# Reading a helical binder's interface, one substitution at a time

The target is an ADF-H domain-containing protein from the Chlorarachniophyceae, a group of single-celled algae, and the sequence below may be only one domain of it. ADF-H domains are best known for binding actin.

Target sequence: MSVAATANQDTKKLFKRVKLRGKKKLDWAIFKIDKKTKEIVPDLTSEDEKEKKGIDGLVKNLNDLQPRYAVFDYEFKTKDGRLTSKLYFIGFTPENANQVDRVVYAQALKPFRDSLHGIFPASFSEKNEILKQFGGTPEPEDDEDEDEDFD

The binder is a 68-residue minibinder, whose interface is built from two helices.

Starting design: DEEELEEIAEILTAIFWILLEYYDNMGEEDKKAVNRIFDIMLKIFEAYFRLADEEEAEEEEEEEEEED

Computed backbone of the complex, before any changes:
């Protein structure tokens, strides 16, 4: 019996679809851990999301109450104007997720990331950090500010 | 100390799954104790992860990109 949660075959296939170029290339894939089977399984991909606009699409599908893993093929221009990309592993561990889920995702993060070859690490606790890192559109704060000082 | 940290992480992971299996059937005082154990586990896993990343960063610095 595996001690840490491990990626299932569908997760490994989706990783290859984000990493490798081809007809069915994905911009991103989100993964979750099934606590019953102790497997890392697919959650959503850029193919399933109605709006497939890079990092904005990925972040729209994250929940501030739920940790997730993701892989994202970040496209950017070099200073000489060429399009290129870097493959990123995104560990999203929001502080407002429940304690059990935070432990579940913490225990598997390193083994899972290490099993994915050719990937750069990135860890975040807030959606806006992800958007800022990868050039997305930050969410407007329509709600009350929580950083505001009290008199 | 990498082998020790990896072994500790495996042991903590095994203990975590056992505690989680019984968690919903525990009494309130036992749940409070287990919640504190989970918090400590989280901190240990986060420290282990950070130490491993620092070692990998040191190894990557030995590579230099040649212009030729």
């Amino acid at each position: 019996m595996s001690v840490a949660a491990t990626a299932n075959q569908d997760t490994k296939k989706l990783f290859k679809r984000v990493k490798l170029r081809g007809k069915k290339k994905l911009d991103w894939a989100i993964f979750k851990i099934d606590k019953k089977t102790k497997e890392i399984v697919p959650d959503l991909t850029s193919e399933d999301e109605k709006e497939k606009k890079g990092i904005d699409g990925l972040v729209k599908n994250l929940n501030d109450l739920q940790p997730r893993y993701a892989v994202f093929d970040y496209e950017f221009k070099t200073k000489d104007g060429r399009l290129t990309s870097k493959l990123y592993f995104i560990g999203f561990t929001p502080e407002n997720a429940n304690q059990v889920d935070r432990v579940v995702y913490a225990q598997a993060l390193k083994p899972f990331r290490d099993s994915l070859h050719g990937i750069f690490p990135a860890s975040f606790s807030e959606k806006n950090e992800i958007l800022k890192q990868f050039g997305g559109t930050p969410e407007p704060e329509d709600d009350e500010d929580e950083d505001e000082d009290f008199d | 100390d990498e082998e020790e940290l990896e072994e500790i992480a495996e042991i903590l992971t095994a203990i975590f799954w056992i505690l989680l299996e019984y968690y919903d059937n525990m009494g309130e005082e036992d749940k409070k104790a287990v919640n504190r154990i989970f918090d400590i586990m989280l901190k240990i896993f986060e420290a282990y992860f950070r130490l491993a990343d620092e070692e990998e960063a040191e190894e990557e610095e030995e590579e230099e990109e040649e212009e030729d």

The site centers on a target helix running from Gln99 to Asp114. Around it lie the target's N-terminal loop at Val3 and Ala4, the lysines Lys35, Lys38 and Lys86, and a stretch from Gly118 to Ser123. The surface is mixed: Val100, Val103, Val104 and Leu109 are greasy, while Arg102, Lys110 and Arg113 carry positive charge and Asp114 negative.

On the binder, helix 1 brings Thr13, Phe16, Trp17 and Leu20 to the target. Helix 2 lies along the target helix, from Asn35 through Phe38, Leu42, Phe45, Tyr48 and Phe49 to Asp53 and Glu56. Every structure and every binding outcome described here is a computed estimate, and only experiments could confirm it.

Each trial changes the working design, meaning the best one so far, and a change is carried forward only if it is predicted to improve binding.

1. Assume Thr13Val/Tyr48Phe were introduced. Is binding to the target predicted to drop? In the working design, the binder's Thr13 touches the target's Val3 and Gln107, and its Tyr48 lies against the target's Lys110. No, binding is predicted to stay level, and the working design is kept. Val13 holds both of Thr13's contacts, while Phe48 loses its steady hold on Lys110. Threonine and valine are close in size, which probably explains why the first swap changes so little.

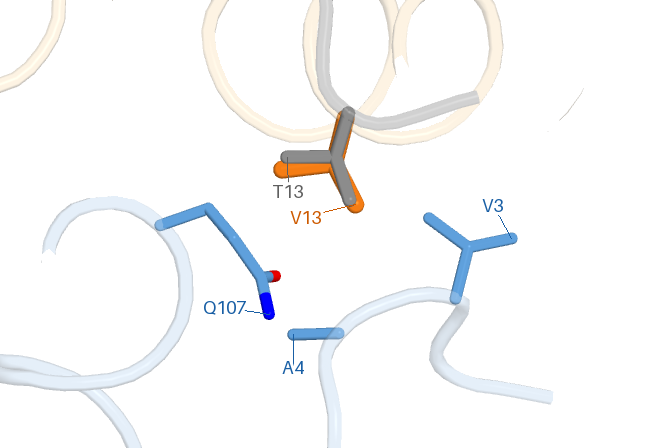
Thr13Val in close-up, with the old side chain gray, the new one orange and the target's Val3, Ala4 and Gln107 blue. In every panel, a dashed line is a polar contact in that particular model; the text follows the consensus of the predictions, so the two can differ.

2. Is Phe38His/Phe45Val predicted to bring about stronger binding than that of the working design? The binder's Phe38 sits on the target's Gln99 and Val100, and its Phe45 covers Val103, Ala106 and Gln107. No, binding is predicted to weaken by a large margin, and neither substitution is kept. The model finds no reliable placement for this variant, so there are no new contacts to read. Both changes take a large aromatic ring away from a greasy stretch of the target helix, a plausible cause, though the pair can't be separated.

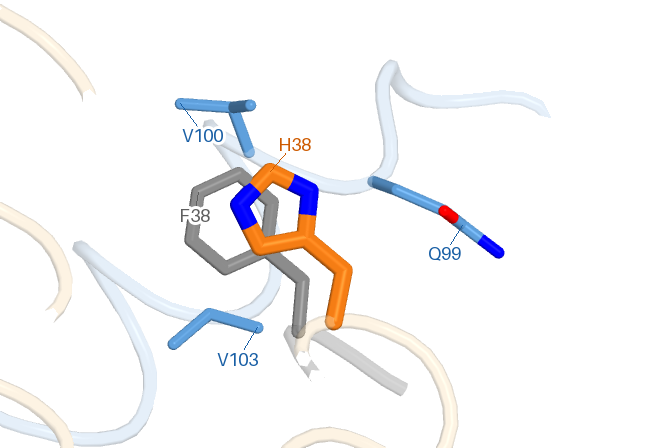
Phe38His, shown with the target's Gln99, Val100 and Val103.

3. Is the Ala52Trp/Glu56Arg variant expected to bind the target less well than the working design? The binder's Ala52 rests on the target's Lys110, and its Glu56 sits near Asp114, negative beside negative. No, it is predicted to bind about as well, so the working design stands. Trp52 still rests on Lys110. Arg56 forms a salt bridge with Asp114 but now crowds the target's Arg113, positive beside positive. One charge clash may simply have been traded for another.

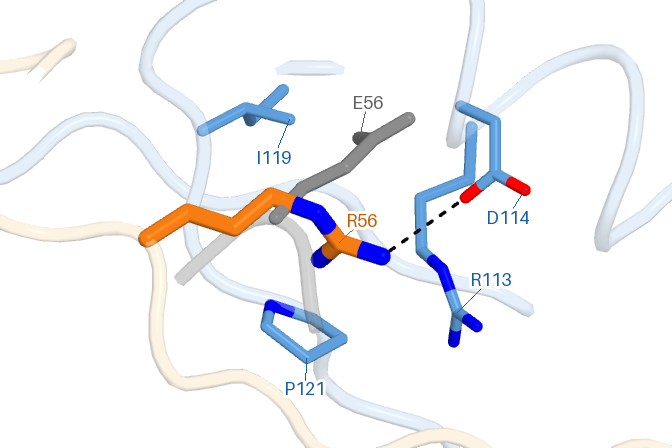
Glu56Arg, shown with the target's Arg113, Asp114, Ile119 and Pro121.

4. Assume Phe16Glu/Tyr48Phe were introduced. Is binding to the target predicted to drop? The binder's Phe16 presses on the target's Val103 and Val104, and Tyr48 touches Lys110. Yes, it is predicted to drop sharply, and the variant is set aside. Again the model can't settle on a placement. Tyr48Phe already appeared in a pair that held level, so suspicion falls on Phe16Glu, which would put a negative charge against two valines.

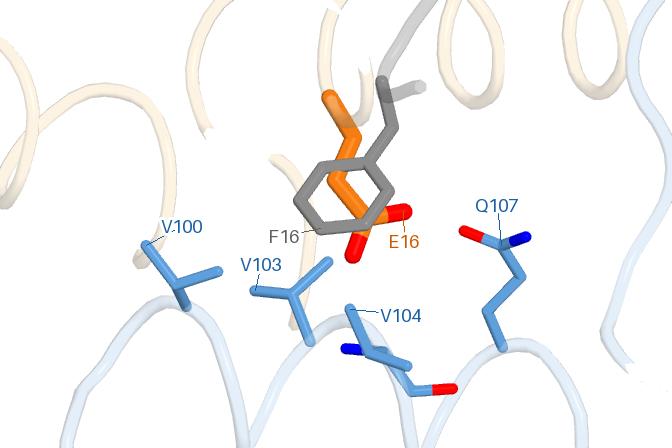
Phe16Glu, shown with the target's Val100, Val103, Val104 and Gln107.

5. Is Thr13Asn/Phe49Trp predicted to bring about stronger binding than that of the working design? Thr13 touches the target's Val3 and Gln107, while the binder's Phe49 lies on Leu109 and Arg113. No, binding is predicted to weaken, and the working design is unchanged. Asn13 hydrogen-bonds to the target's Ser2 and Gln107 but gives up Val3. Trp49 reaches Thr93, Ala106 and Leu109 and hydrogen-bonds to the backbone of Ala106, but leaves Arg113. On paper these contacts look no poorer than the old ones, so they don't explain the loss.

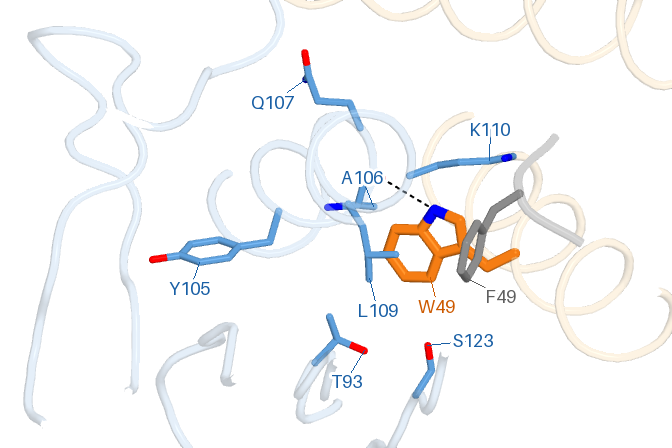
Phe49Trp, shown with the target's Thr93, Tyr105, Ala106, Gln107, Leu109, Lys110 and Ser123.

6. Is the Phe38Tyr variant expected to bind the target less well than the working design? This substitution adds a single hydroxyl to the binder ring that sits on the target's Gln99 and Val100. Yes, it is predicted to bind less well, and Phe38 stays. Tyr38 keeps both contacts, and the binder's Phe16 even picks up Val100 and Gln107. The contact list therefore doesn't account for the result. One possibility is that the added polar group is poorly suited to this partly greasy spot.

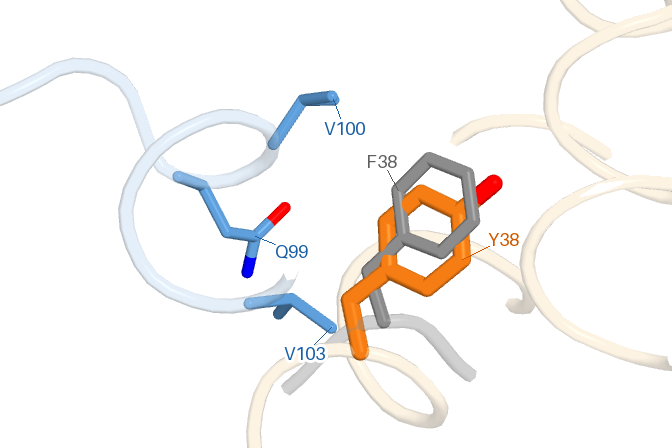
Phe38Tyr, shown with the target's Gln99, Val100 and Val103.

7. Assume Asp39Pro were introduced. Is binding to the target predicted to drop? The binder's Asp39, on helix 2, makes only marginal contact with the target's Gln99. Yes, it is predicted to drop, so Asp39 remains. Pro39 actually sits more firmly on Gln99, and Phe16 gains Gln107, but the hydrogen bond from Asn35's backbone to Gln99 disappears. Proline fits poorly within a helix, so a disturbed helix 2 is a likely reason.

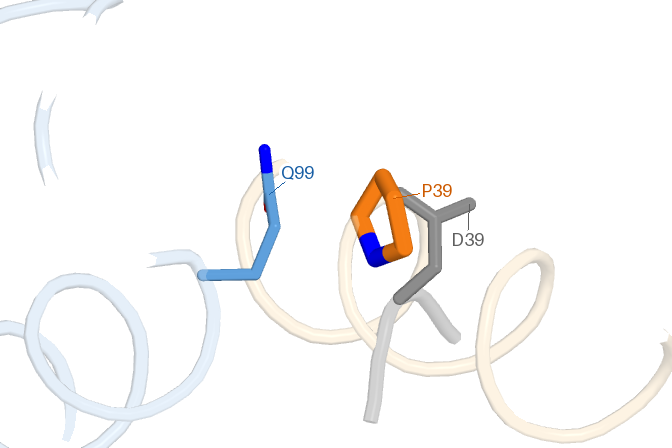
Asp39Pro, shown with the target's Gln99.

8. Is Phe49Asn predicted to bring about stronger binding than that of the working design? Phe49 is the binder ring lying on the target's Leu109 and Arg113. Yes, much stronger binding is predicted, and Asn49 joins the working design. Its side chain hydrogen-bonds to the backbone of the target's Ala106 and still touches Leu109, while the binder's Glu46 gains a salt bridge with Arg102. Trp49 made the same kind of hydrogen bond in a losing pair, so that bond alone is not a full explanation. Asparagine's smaller size may matter too.

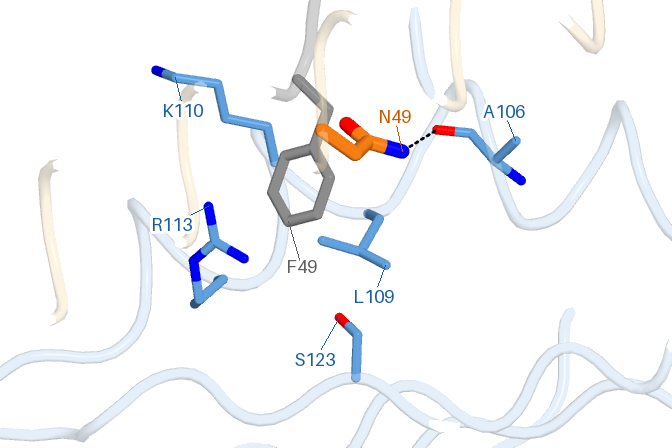
Phe49Asn, shown with the target's Ala106, Leu109, Lys110, Arg113 and Ser123.

9. Is the Glu56Asp/Glu59Lys variant expected to bind the target less well than the working design? The binder's Glu56 now has a salt bridge with the target's Arg113 and touches Pro121, though it remains near Asp114. Glu59 has no steady contact. No, the variant is predicted to bind better, and both substitutions are carried forward. Asp56 pairs with Lys110 as well as Arg113. Nearby, the binder's Ala57 reaches Pro121 and Glu60 reaches Gly118 and Ile119. The extra charge pairing may help, but Lys59, which touches nothing steadily, can't be ruled out as a contributor.

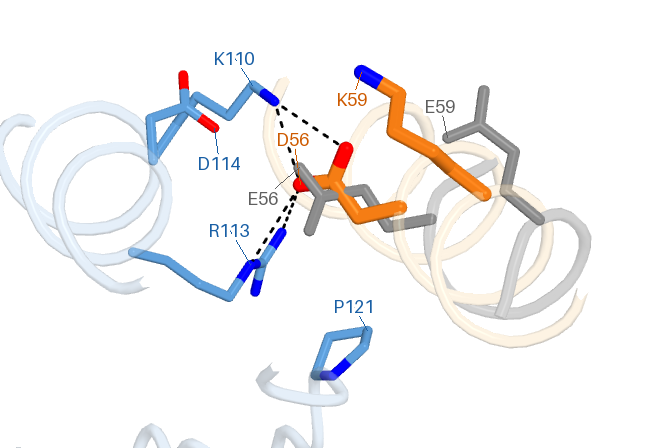
Glu56Asp and Glu59Lys, shown with the target's Lys110, Arg113, Asp114 and Pro121.

10. Assume Asn35Lys/Glu60Met were introduced. Is binding to the target predicted to drop? Asn35 uses its backbone to hydrogen-bond to the target's Gln99, and the binder's Glu60 lies on Gly118, Ile119 and Phe120. No, it is predicted to rise, and both substitutions enter the working design. Every one of those contacts survives. An uncharged side chain probably suits Ile119 and Phe120 better than a glutamate does, but the share due to Lys35 is unknown.

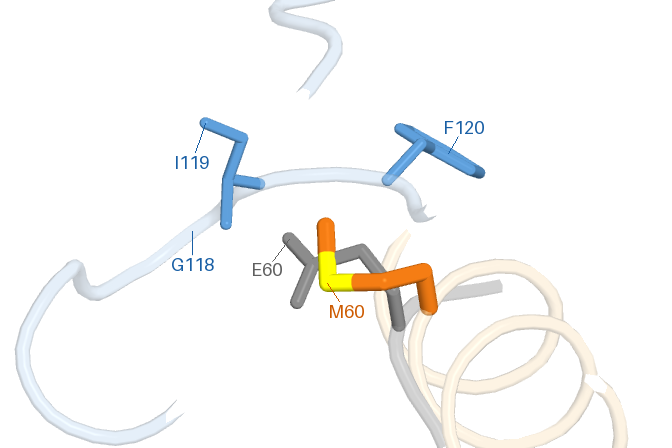
Glu60Met, shown with the target's Gly118, Ile119 and Phe120.

11. Is Ala57Leu predicted to bring about stronger binding than that of the working design? The binder's Ala57 is a small residue resting on the target's Pro121. No, the predicted binding matches that of the working design, which keeps its alanine. Leu57 reaches Phe120 as well as Pro121, but the binder's Phe45 loses its contact with Val103. The gain at one end may be cancelled by the loss further along the helix.

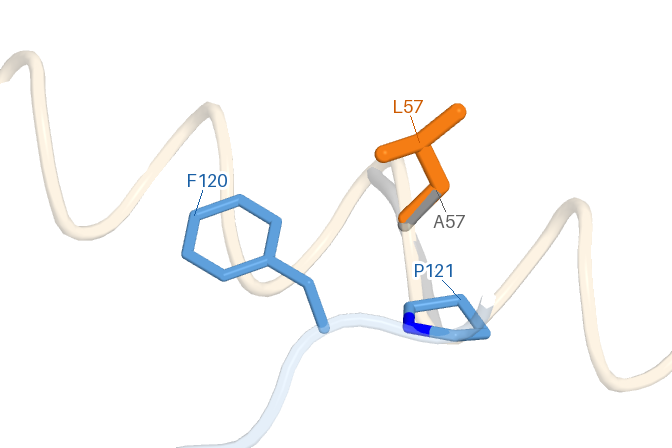
Ala57Leu, shown with the target's Phe120 and Pro121.

12. Is the Asn25Ser/Asp53Glu variant expected to bind the target less well than the working design? Asn25 has no steady contact, whereas the binder's Asp53 forms a salt bridge with the target's Arg113, touches Pro121 and hydrogen-bonds to Ser123. No, it is predicted to bind about as well, and the working design stays put. Glu53 drops the salt bridge but touches Ala122 and adds a hydrogen bond to the backbone of Ser123. Asp56 also loses Lys110. New hydrogen bonding may be making up for lost charge pairing.

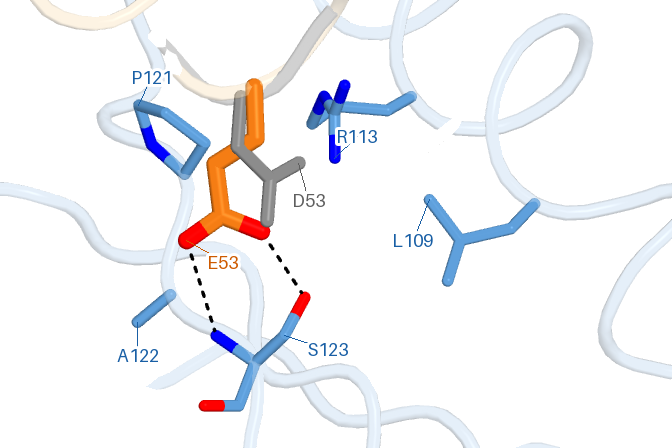
Asp53Glu, shown with the target's Leu109, Arg113, Pro121, Ala122 and Ser123.

13. Assume Ala52Ile/Asp56Ile were introduced. Is binding to the target predicted to drop? Ala52 rests on the target's Lys110, and Asp56 bridges Lys110 and Arg113 while touching Pro121. Yes, a large drop is predicted, and both residues are retained. Ile52 keeps its contact, but Ile56 keeps only Pro121, and the binder's Glu64 loses its salt bridge with Lys86. Swapping a charged residue for a greasy one beside two positive side chains is the likelier cause, though the pair was not split.

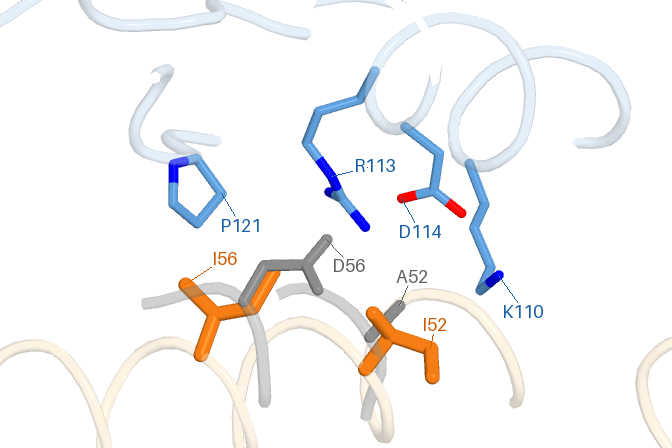
Asp56Ile and Ala52Ile, shown with the target's Lys110, Arg113, Asp114 and Pro121.

14. Is Asp39Val/Met60His predicted to bring about stronger binding than that of the working design? The binder's Asp39 now hydrogen-bonds to the target's Gln99, and Met60 covers Gly118, Ile119 and Phe120. No, binding is predicted to weaken, and neither change is kept. Val39 can't replace the side-chain hydrogen bond. His60 bonds to the backbone of Ile119 but covers less, keeping only Phe120. Asp56 loses Lys110 too. Either substitution could be responsible.

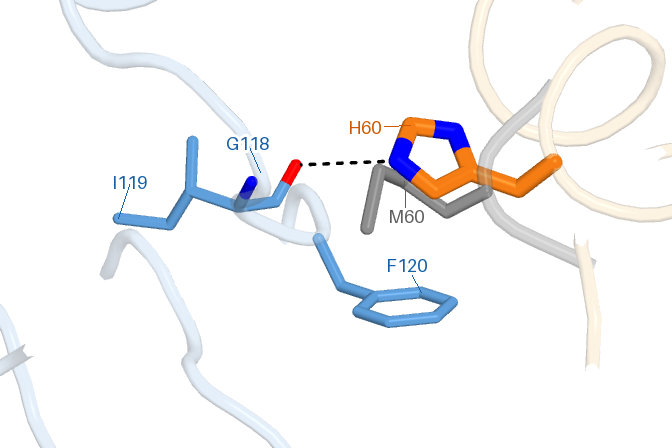
Met60His, shown with the target's Gly118, Ile119 and Phe120.

15. Is the Ala14Ser/Met60Gln variant expected to bind the target less well than the working design? Ala14 has no steady contact, and Met60 covers the target's Gly118, Ile119 and Phe120. No, it is predicted to bind about as well, so the working design continues unchanged. Gln60 holds all three contacts, though Glu64 loses Lys86. Glutamine is about as long as methionine and also uncharged, which may be why it serves here.

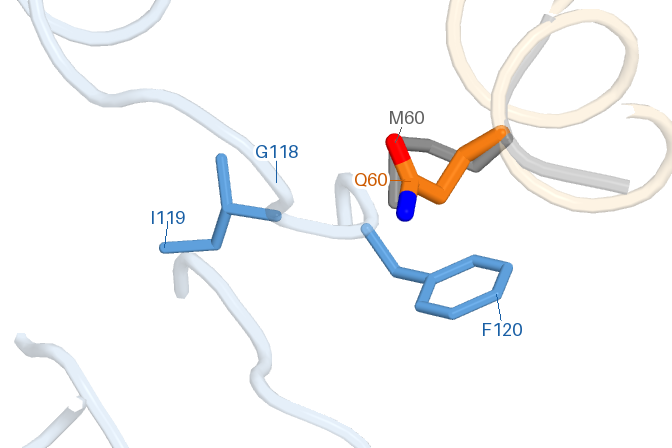
Met60Gln, shown with the target's Gly118, Ile119 and Phe120.

16. Assume Asp56Pro/Glu61Tyr were introduced. Is binding to the target predicted to drop? Asp56 pairs with the target's Lys110 and Arg113, and the binder's Glu61 only grazes Lys86 and Phe120. Yes, it is predicted to drop, and the variant is rejected. Neither new residue makes steady contact. Gone too are Glu46's salt bridge with Arg102, Asp53's hydrogen bond to Ser123 and Ala57's contact with Pro121. Losing a charge and placing proline in a helix are both plausible causes.

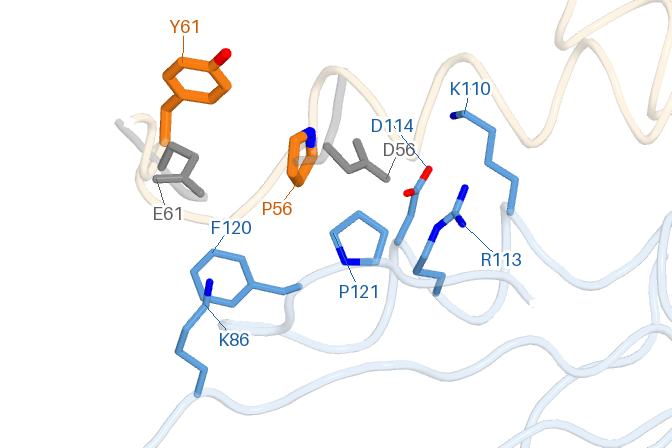
Asp56Pro and Glu61Tyr, shown with the target's Lys86, Lys110, Arg113, Asp114, Phe120 and Pro121.

The best design overall is the one reached with Asn35Lys/Glu60Met. It also carries Phe49Asn and Glu56Asp/Glu59Lys, and it is predicted to bind far better than the starting design.

Final design: DEEELEEIAEILTAIFWILLEYYDNMGEEDKKAVKRIFDIMLKIFEAYNRLADEEDAEKMEEEEEEED

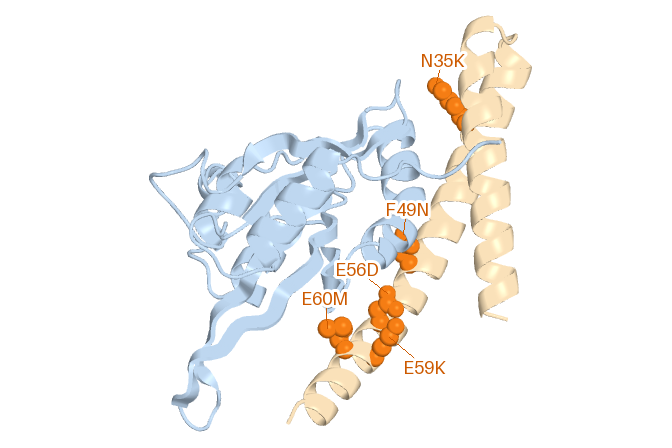
The whole final complex, with the target pale blue, the binder pale orange and the side chains that differ from the start as orange spheres.

What does this target want from a binder? The predictions favor a greasy, aromatic core against the target helix. Phe16 belongs over Val103 and Val104, Phe38 over Gln99 and Val100, and Phe45 over Val103 and Ala106. Phe38 is the clearest case, since even tyrosine alone is predicted to cost binding. The evidence for the other two comes from pairs.

Position 49, though in the same helix, favors a small polar residue: asparagine, beside Ala106 and Leu109, gives the largest predicted gain of any trial.

Further along, the predictions favor negative charge facing Lys110 and Arg113. Aspartate at 56 fits this best, and isoleucine or proline there appears in losing pairs. Position 53 accepts aspartate or glutamate. Position 60, over Gly118, Ile119 and Phe120, favors a long uncharged side chain, either methionine or glutamine, while histidine looks less promising.

Some positions are forgiving. Valine can stand in for Thr13, and leucine for Ala57, without a predicted change. What to avoid is proline inside helix 2, a charge pressed against the valines, and the loss of Asp39, whose side chain can hydrogen-bond to Gln99.